Side chains at the interface of a minibinder and a DUF3000 protein

An arginine, flanked by a histidine and an isoleucine, sits in a loop of the target, a DUF3000 domain-containing protein from Actinomycetota. That loop and the nearby strands and helices form the site for an 89-residue minibinder. Nothing here is measured, since every structure and every effect on binding is a model's prediction.

The target sequence is MASDLDAAPPDFRAALLSLRDAPTHPSVRLTEVPAPHRIAPYAAAISGEVDGIEASGRFVILHDPAGQAAWDGTMRIVALVKAVADPEVGRDDLWGEVAWSWLTEALDGAPHRARGGTVTKVTSESFGELADRPGEVSIELRASWTPTTTDLAPHIAAWTDLMAACAGVPPTPHGVRTLPGRTL

The starting binder is NFNFKYATDDSSVFDDSDSDDEVEEFFEAIYWFMRQDIERLYDRLVRAYRSGDREAFRRALRNLIRGIRALIAFVAHHRKNKALRRLRQ

Predicted starting complex, target first:
Amino acid sequence: MASDLDAAPPDFRAALLSLRDAPTHPSVRLTEVPAPHRIAPYAAAISGEVDGIEASGRFVILHDPAGQAAWDGTMRIVALVKAVADPEVGRDDLWGEVAWSWLTEALDGAPHRARGGTVTKVTSESFGELADRPGEVSIELRASWTPTTTDLAPHIAAWTDLMAACAGVPPTPHGVRTLPGRTL
Amino acid sequence: NFNFKYATDDSSVFDDSDSDDEVEEFFEAIYWFMRQDIERLYDRLVRAYRSGDREAFRRALRNLIRGIRALIAFVAHHRKNKALRRLRQ
């Protein structure tokens, strides 16, 4: 089992090195986890969890130096976010579009192409002897995209911002910020 | 910081560092994306067929076959690891 970065292809090594000190959302705790096998010649994976909230995710980096037609490139990112939502927020018919827009806004600074995915809402209700239990809503976002540079710092930052947003934590890590288009 | 123990095609026979739930969630998500990739490659094959461009058709077919083979290998690897975990009682 080889994990020496010097043995990795140059683009994959550069991508992995860009992740080591990437500024990410402070509420998201990141852990390196074993990568999936047989998808691509090279793969790495990072797990994320939001402190004190039932929200988690995975960030997978895939590399095939020969390229894969489905990726329209040599590298692919697969990002997963799962969170338990406030039932009232989860009843919003536009939640999927809102969550997806959070991803697209977060990726605005992360050069990429061929972005796609789904937002899945899972709702459960209790009946009979269990009828006094609160309903539950969970949200699962699955996305993939092809980075067009080897600097993945803005990509993992976007994923951690999305995870925090899905958990109800502000996307800016240091408190209230005045956005240029909103401050007039 | 990360040490990056990345996976390669010559990986070990068994990987049990994840919990069973995490392994299945991971497999399901990746499987879903590989299925979407194959559907997109199939759509490209149909378009290449309709265009009458023989070279585009051959490239699209080769790409589709490669995608299907990758999915089969991914599923087989997952089943093998699952079976090995059950033997470690």

Each round mutates the working design, the best binder so far.

Does leucine in place of Ser17, with lysine in place of Glu28, strengthen binding? Loop residue Ser17 has no steady partner, and Glu28, in the first helix, only grazes target Arg142. No, predicted binding stays about the same. The new side chains are just as detached, which probably explains the tie, and neither is kept.

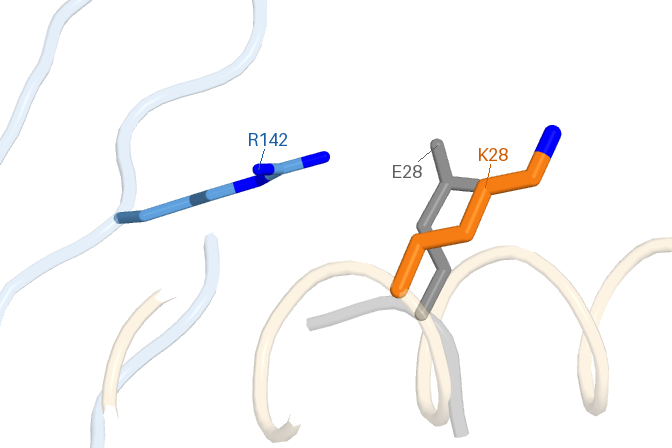
Lysine (orange) in place of Glu28 (gray), with target Arg142 (blue). Only one of the repeated predictions is pictured each time, with dashes for its possible hydrogen bonds; some don't hold up in repeat predictions, and the text doesn't count them.

True or false: histidine in place of Asn3 would boost affinity? This residue in the binder's opening loop hydrogen-bonds through its backbone to target Glu32. False; computed affinity stays level. Histidine makes the same bond, which presumably depends little on the side chain. Asn3 stays.

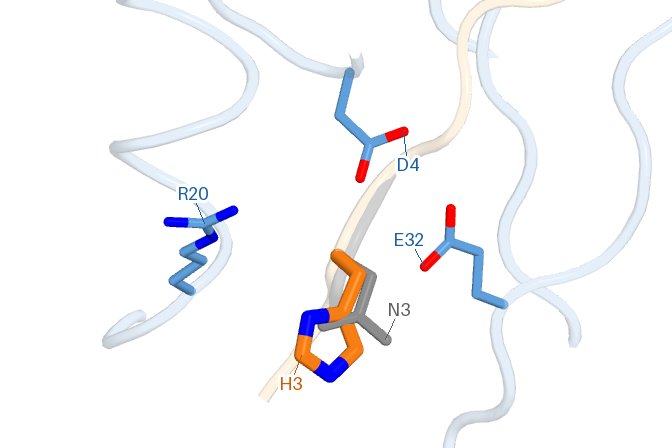
Histidine in place of Asn3, with target Asp4, Arg20 and Glu32.

With phenylalanine in place of Ala7, does the binder bind more or less avidly? The loop alanine touches target Ala35 and His37 and pairs backbones with target Ala43. More avidly, the model suggests. The ring lies against target Asp4 and Phe12 instead, and binder Tyr6 shifts toward target Glu32 and Val33. Extra nonpolar burial may help in this setting. Phe7 joins the working design.

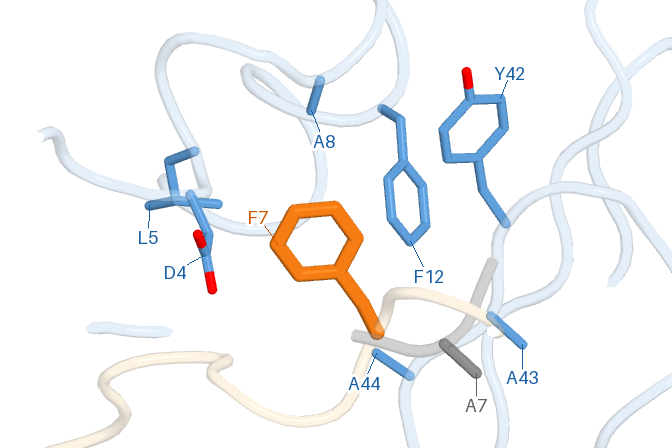
Phenylalanine in place of Ala7, with target Asp4, Phe12 and Ala43.

Does the variant with leucine in place of Phe7 retain less affinity than the working design? The outgoing ring rests on target Asp4 and Phe12. No, it is predicted to retain about the same. Leucine keeps both partners, reaches target Leu16 and pairs backbones with target Ala43, so an aromatic ring seems unnecessary. Phe7 remains.

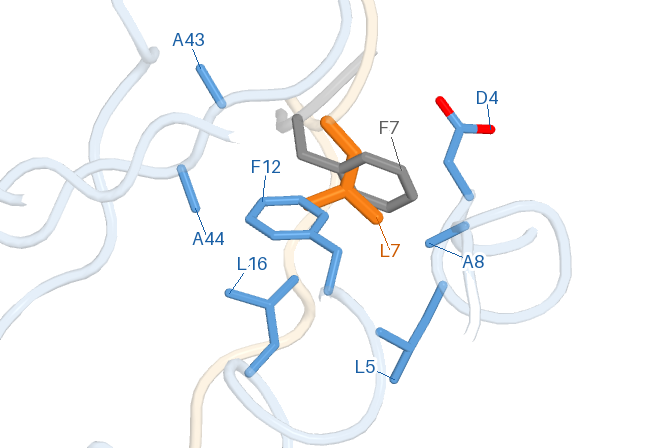
Leucine in place of Phe7, with target Asp4, Phe12, Leu16 and Ala43.

Does arginine in place of Ala70 render the binder less effective? This alanine in the binder's second helix scarcely reaches target Arg38. No, it is predicted to bind far more effectively. Arginine forms a salt bridge with target Asp64 and lies against target Gln68, hydrogen-bonding to it. Its length and charge probably give access to polar partners beyond a methyl group's reach. Arg70 is carried forward.

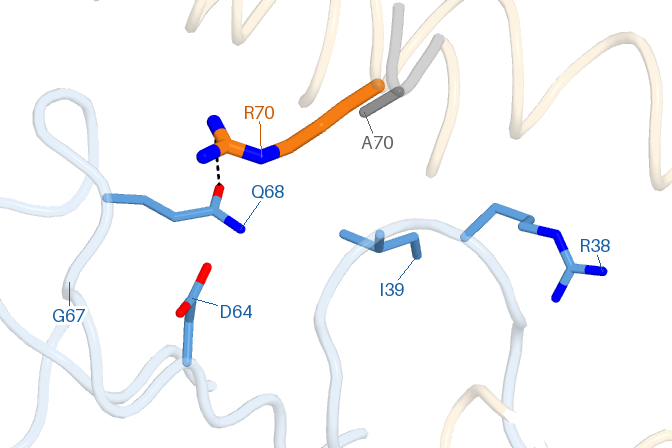
Arginine in place of binder Ala70, with target Arg38, Asp64 and Gln68.

Does tyrosine in place of Asn1, with glutamate in place of Ala29, enhance binding? Terminal Asn1 brushes target Arg20, while Ala29, in the first helix, sits against target Leu80 and Arg142. No, modelled binding is essentially unaltered. Tyrosine hydrogen-bonds to target Arg20, and glutamate forms salt bridges with target Arg58 and Lys82. Binder Asp18 loses its own bridge to that Arg58, so the change may partly trade one ion pair for another. Neither mutation is kept.

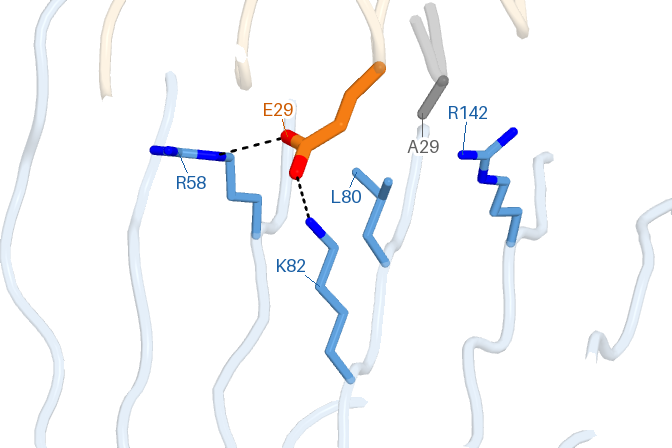
Glutamate in place of Ala29, with target Arg58, Leu80, Lys82 and Arg142.

Do leucines in place of Asp18 and Ile30 strengthen binding? Loop residue Asp18 pairs with target Arg58, and Ile30, in the first helix, touches target Ile39 and Val78. Yes, they strengthen predicted binding. Binder Leu18 only skims the arginine, while binder Leu30 settles against target Pro36 and Ile39. A better nonpolar fit may outweigh the lost salt bridge, though neither mutation can be credited alone. Both are kept.

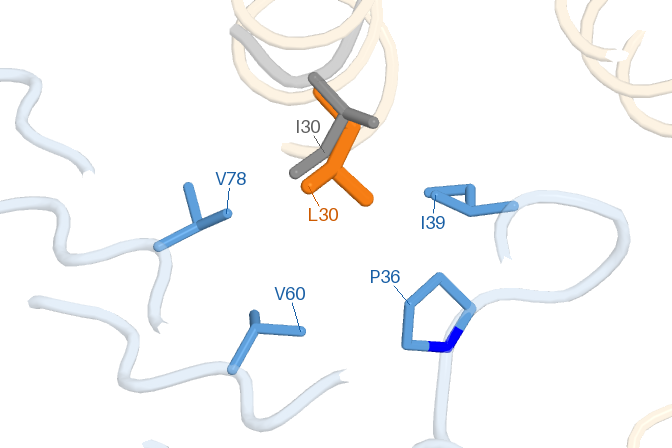
Leucine in place of Ile30, with target Pro36, Ile39 and Val78.

True or false: alanine in place of Phe7, aspartate in place of Phe26 and lysine in place of Arg40 would together boost affinity? Phe7 now touches a target patch including Leu5, Phe12 and Tyr42. In the first helix, Phe26 covers target Arg58, Val60 and Leu80, and Arg40 bonds to the backbone of target Ala70, near the like charge of target Arg76. True, computed affinity goes up.

Alanine returns to target Ala35 and His37, and binder Tyr6 takes over some of the vacated surface. Aspartate forms a salt bridge with target Arg58, and lysine keeps the backbone bond while pairing with target Asp72. Better charge matching plausibly repays the loss of two rings, but the separate effects are unknown. All three enter the working design.

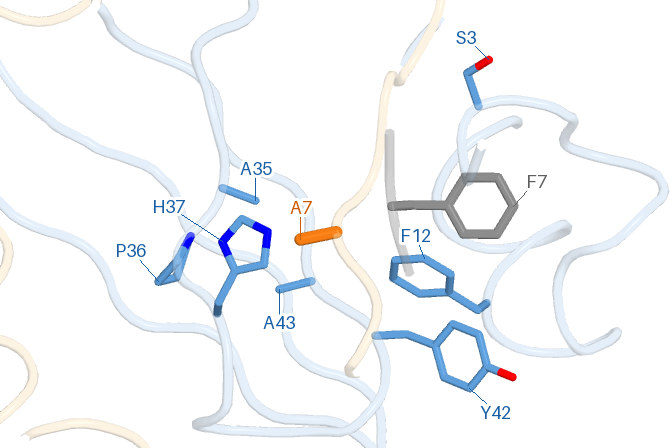
Alanine in place of Phe7, with target Phe12, Ala35, His37 and Ala43.

With methionine in place of Phe2, leucine in place of Asp9 and serine in place of Phe74, is binding more or less avid? In the opening loop, Phe2 lies across target Leu30, Thr31, Glu32 and Ile46, and Asp9 makes backbone bonds to target Arg38 and Pro41. Phe74, in the second helix, meets target Ile39. Less avid, by the prediction. Methionine merely brushes target Arg20, leucine leans on target Arg38, Ala40 and Pro41, and serine bonds to the backbone of target Arg38. Lost aromatic packing at either site could be responsible. All three are dropped.

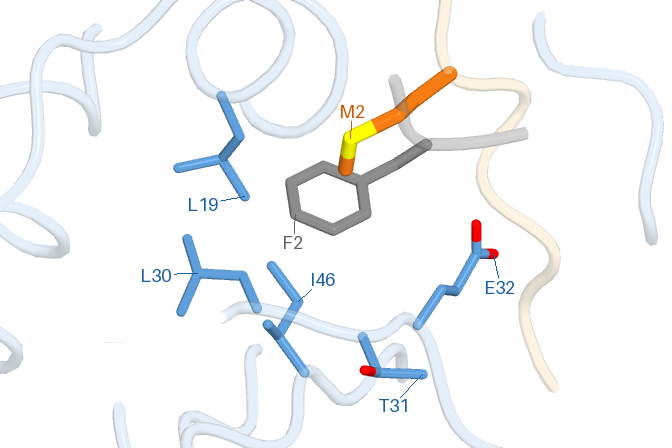
Methionine in place of Phe2, with target Leu30, Thr31, Glu32 and Ile46.

Does the variant with proline in place of Ser17 and leucine in place of Phe74 retain less affinity? Ser17 now grazes target Pro34, and Phe74 rests on target Ile39. Yes, it is expected to retain less. Proline sits against target Pro34, but leucine hardly reaches the target loop around Ile39. Looser packing is a likely cause, though proline could also strain the binder's loop. Neither is kept.

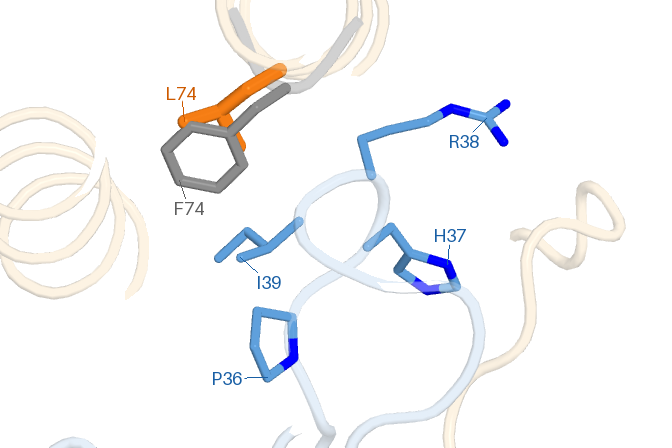
Leucine in place of Phe74, with target His37, Arg38 and Ile39.

Does serine in place of Phe33 render the binder less effective? From the first helix, this ring covers target Val78, Gly117, Arg142, Ala143 and Ser144. Yes, far less effective in the model. Of those partners, serine keeps only Val78. A small polar group probably leaves this strand surface uncovered, and here no second mutation shares the blame. Phe33 stays.

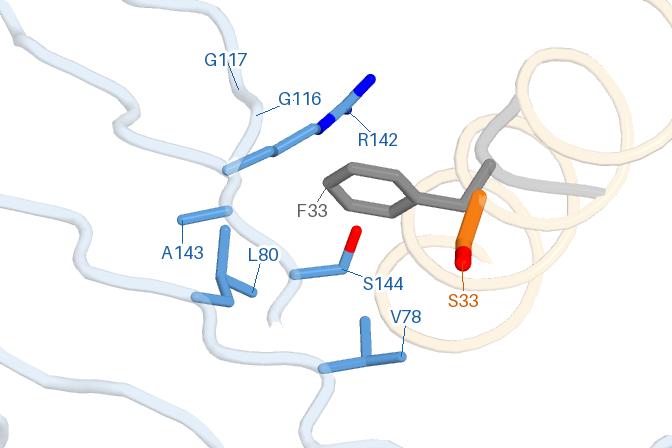
Serine in place of Phe33, with target Val78, Gly117, Arg142, Ala143 and Ser144.

Does phenylalanine in place of Ser12 enhance binding? This loop serine bonds through its backbone to target His37. No, predicted binding is about unaltered. The ring makes only glancing contact with that histidine and apparently finds nowhere to bury itself. The working design stands.

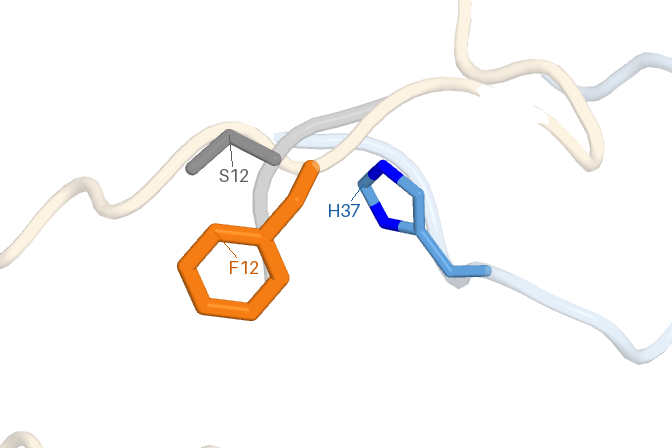
Phenylalanine in place of Ser12, with target His37.

Does phenylalanine in place of Leu41, with methionine in place of Phe74, strengthen binding? Leu41, in the first helix, touches target Ala69 and Ala70, and Phe74 touches target Ile39. No, computed binding gets weaker. The new ring meets the same alanines, and methionine reaches target Arg38 and Ile39. However, binder Lys40 loses its salt bridge to target Asp72, and binder Arg44 its bond to target Ala69. Crowding in the first helix or loss of the rigid ring in the second may be the cost. Both mutations are dropped.

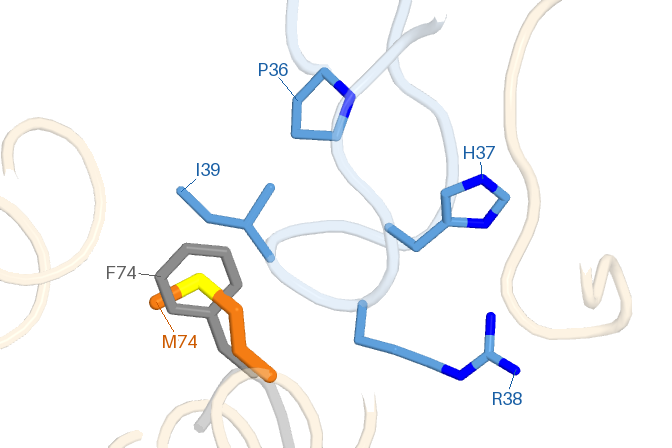
Methionine in place of Phe74, with target Arg38 and Ile39.

True or false: tryptophan in place of Phe4, serine in place of Asp37 and phenylalanine in place of Lys40 would boost affinity? Loop residue Phe4 nestles among target Leu16, Leu19, Ala44 and Ile46. In the first helix, Asp37 and Lys40 touch target Ala70, and the lysine pairs with target Asp72. False; predicted affinity stays level. Tryptophan adds target Leu5 and a bond to the backbone of target Leu16, but serine makes little contact and phenylalanine keeps only the packing against target Ala70. Gains and losses may cancel, and none is kept.

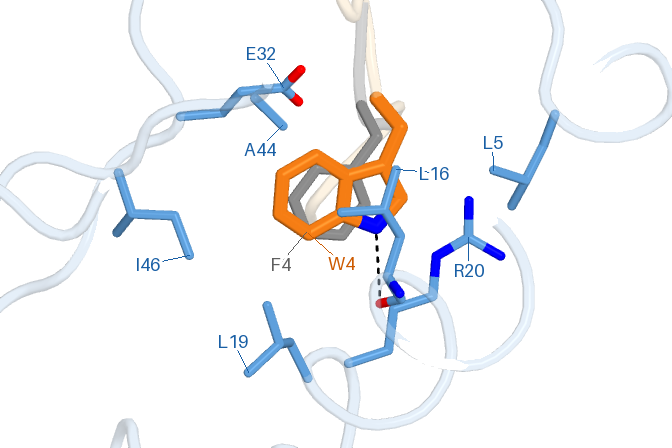
Tryptophan in place of Phe4, with target Leu5, Leu16, Leu19 and Ile46.

With tryptophan in place of Asn1 and tyrosine in place of Phe4, is binding more or less avid? Asn1 skims target Arg20, and Phe4 fills the target patch around Leu16 and Ile46. Apparently neither; modelled binding looks unchanged. Tryptophan covers target Arg20, Leu30 and Ile46, while tyrosine moves toward target Leu17 and hydrogen-bonds to target Arg20. Binder Phe2 loses target Leu30, so the rings may largely be redistributing the same surface. Neither mutation is kept.

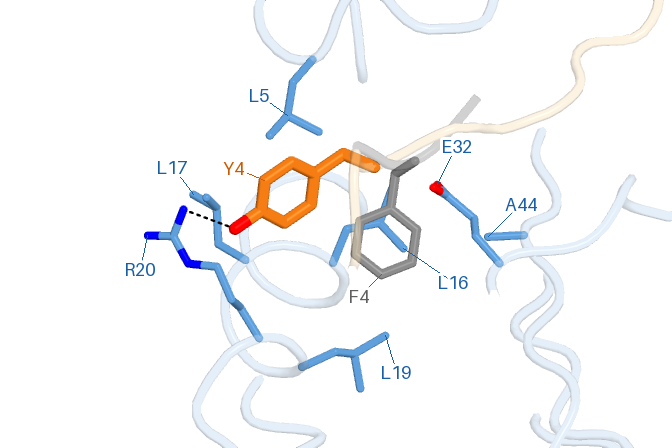
Tyrosine in place of Phe4, with target Leu5, Leu16, Leu17 and Arg20.

The best design overall comes from the eighth round and is predicted to bind far better than the start. It carries Leu18, Asp26, Leu30, Lys40 and Arg70, with alanine restored at position 7.

Its sequence is NFNFKYATDDSSVFDDSLSDDEVEEDFEALYWFMRQDIEKLYDRLVRAYRSGDREAFRRALRNLIRGIRRLIAFVAHHRKNKALRRLRQ

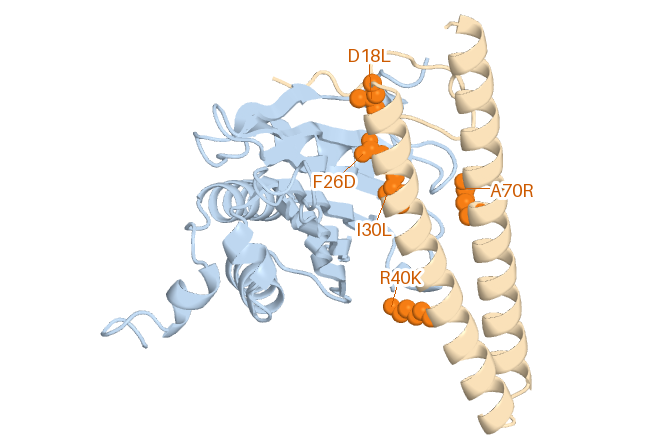
The final complex, with the target pale blue, the binder pale orange and side chains that differ from the start as orange spheres.

The predictions favor a large nonpolar side chain on the target's strands at binder position 33, where phenylalanine far outranks serine. They also strongly favor arginine over alanine at binder position 70, although its partners are uncertain: in the final model it lies along target Arg38 to Pro41 instead of pairing with target Asp64. Binder Phe74 looks worth keeping against target Ile39, since every variant replacing it fares worse, though always alongside other mutations.

Grouped mutations lend support to binder Leu18 and Leu30, and to binder Asp26 and Lys40 opposite target Arg58 and Asp72. In the opening loop, the models favor aromatic packing from Phe2, Phe4 and Tyr6 along with backbone hydrogen bonds, while the best size at position 7 may depend on its surroundings. They argue against trading well-packed rings for small polar groups, and show no reward for added bulk alone at the loosely attached edges.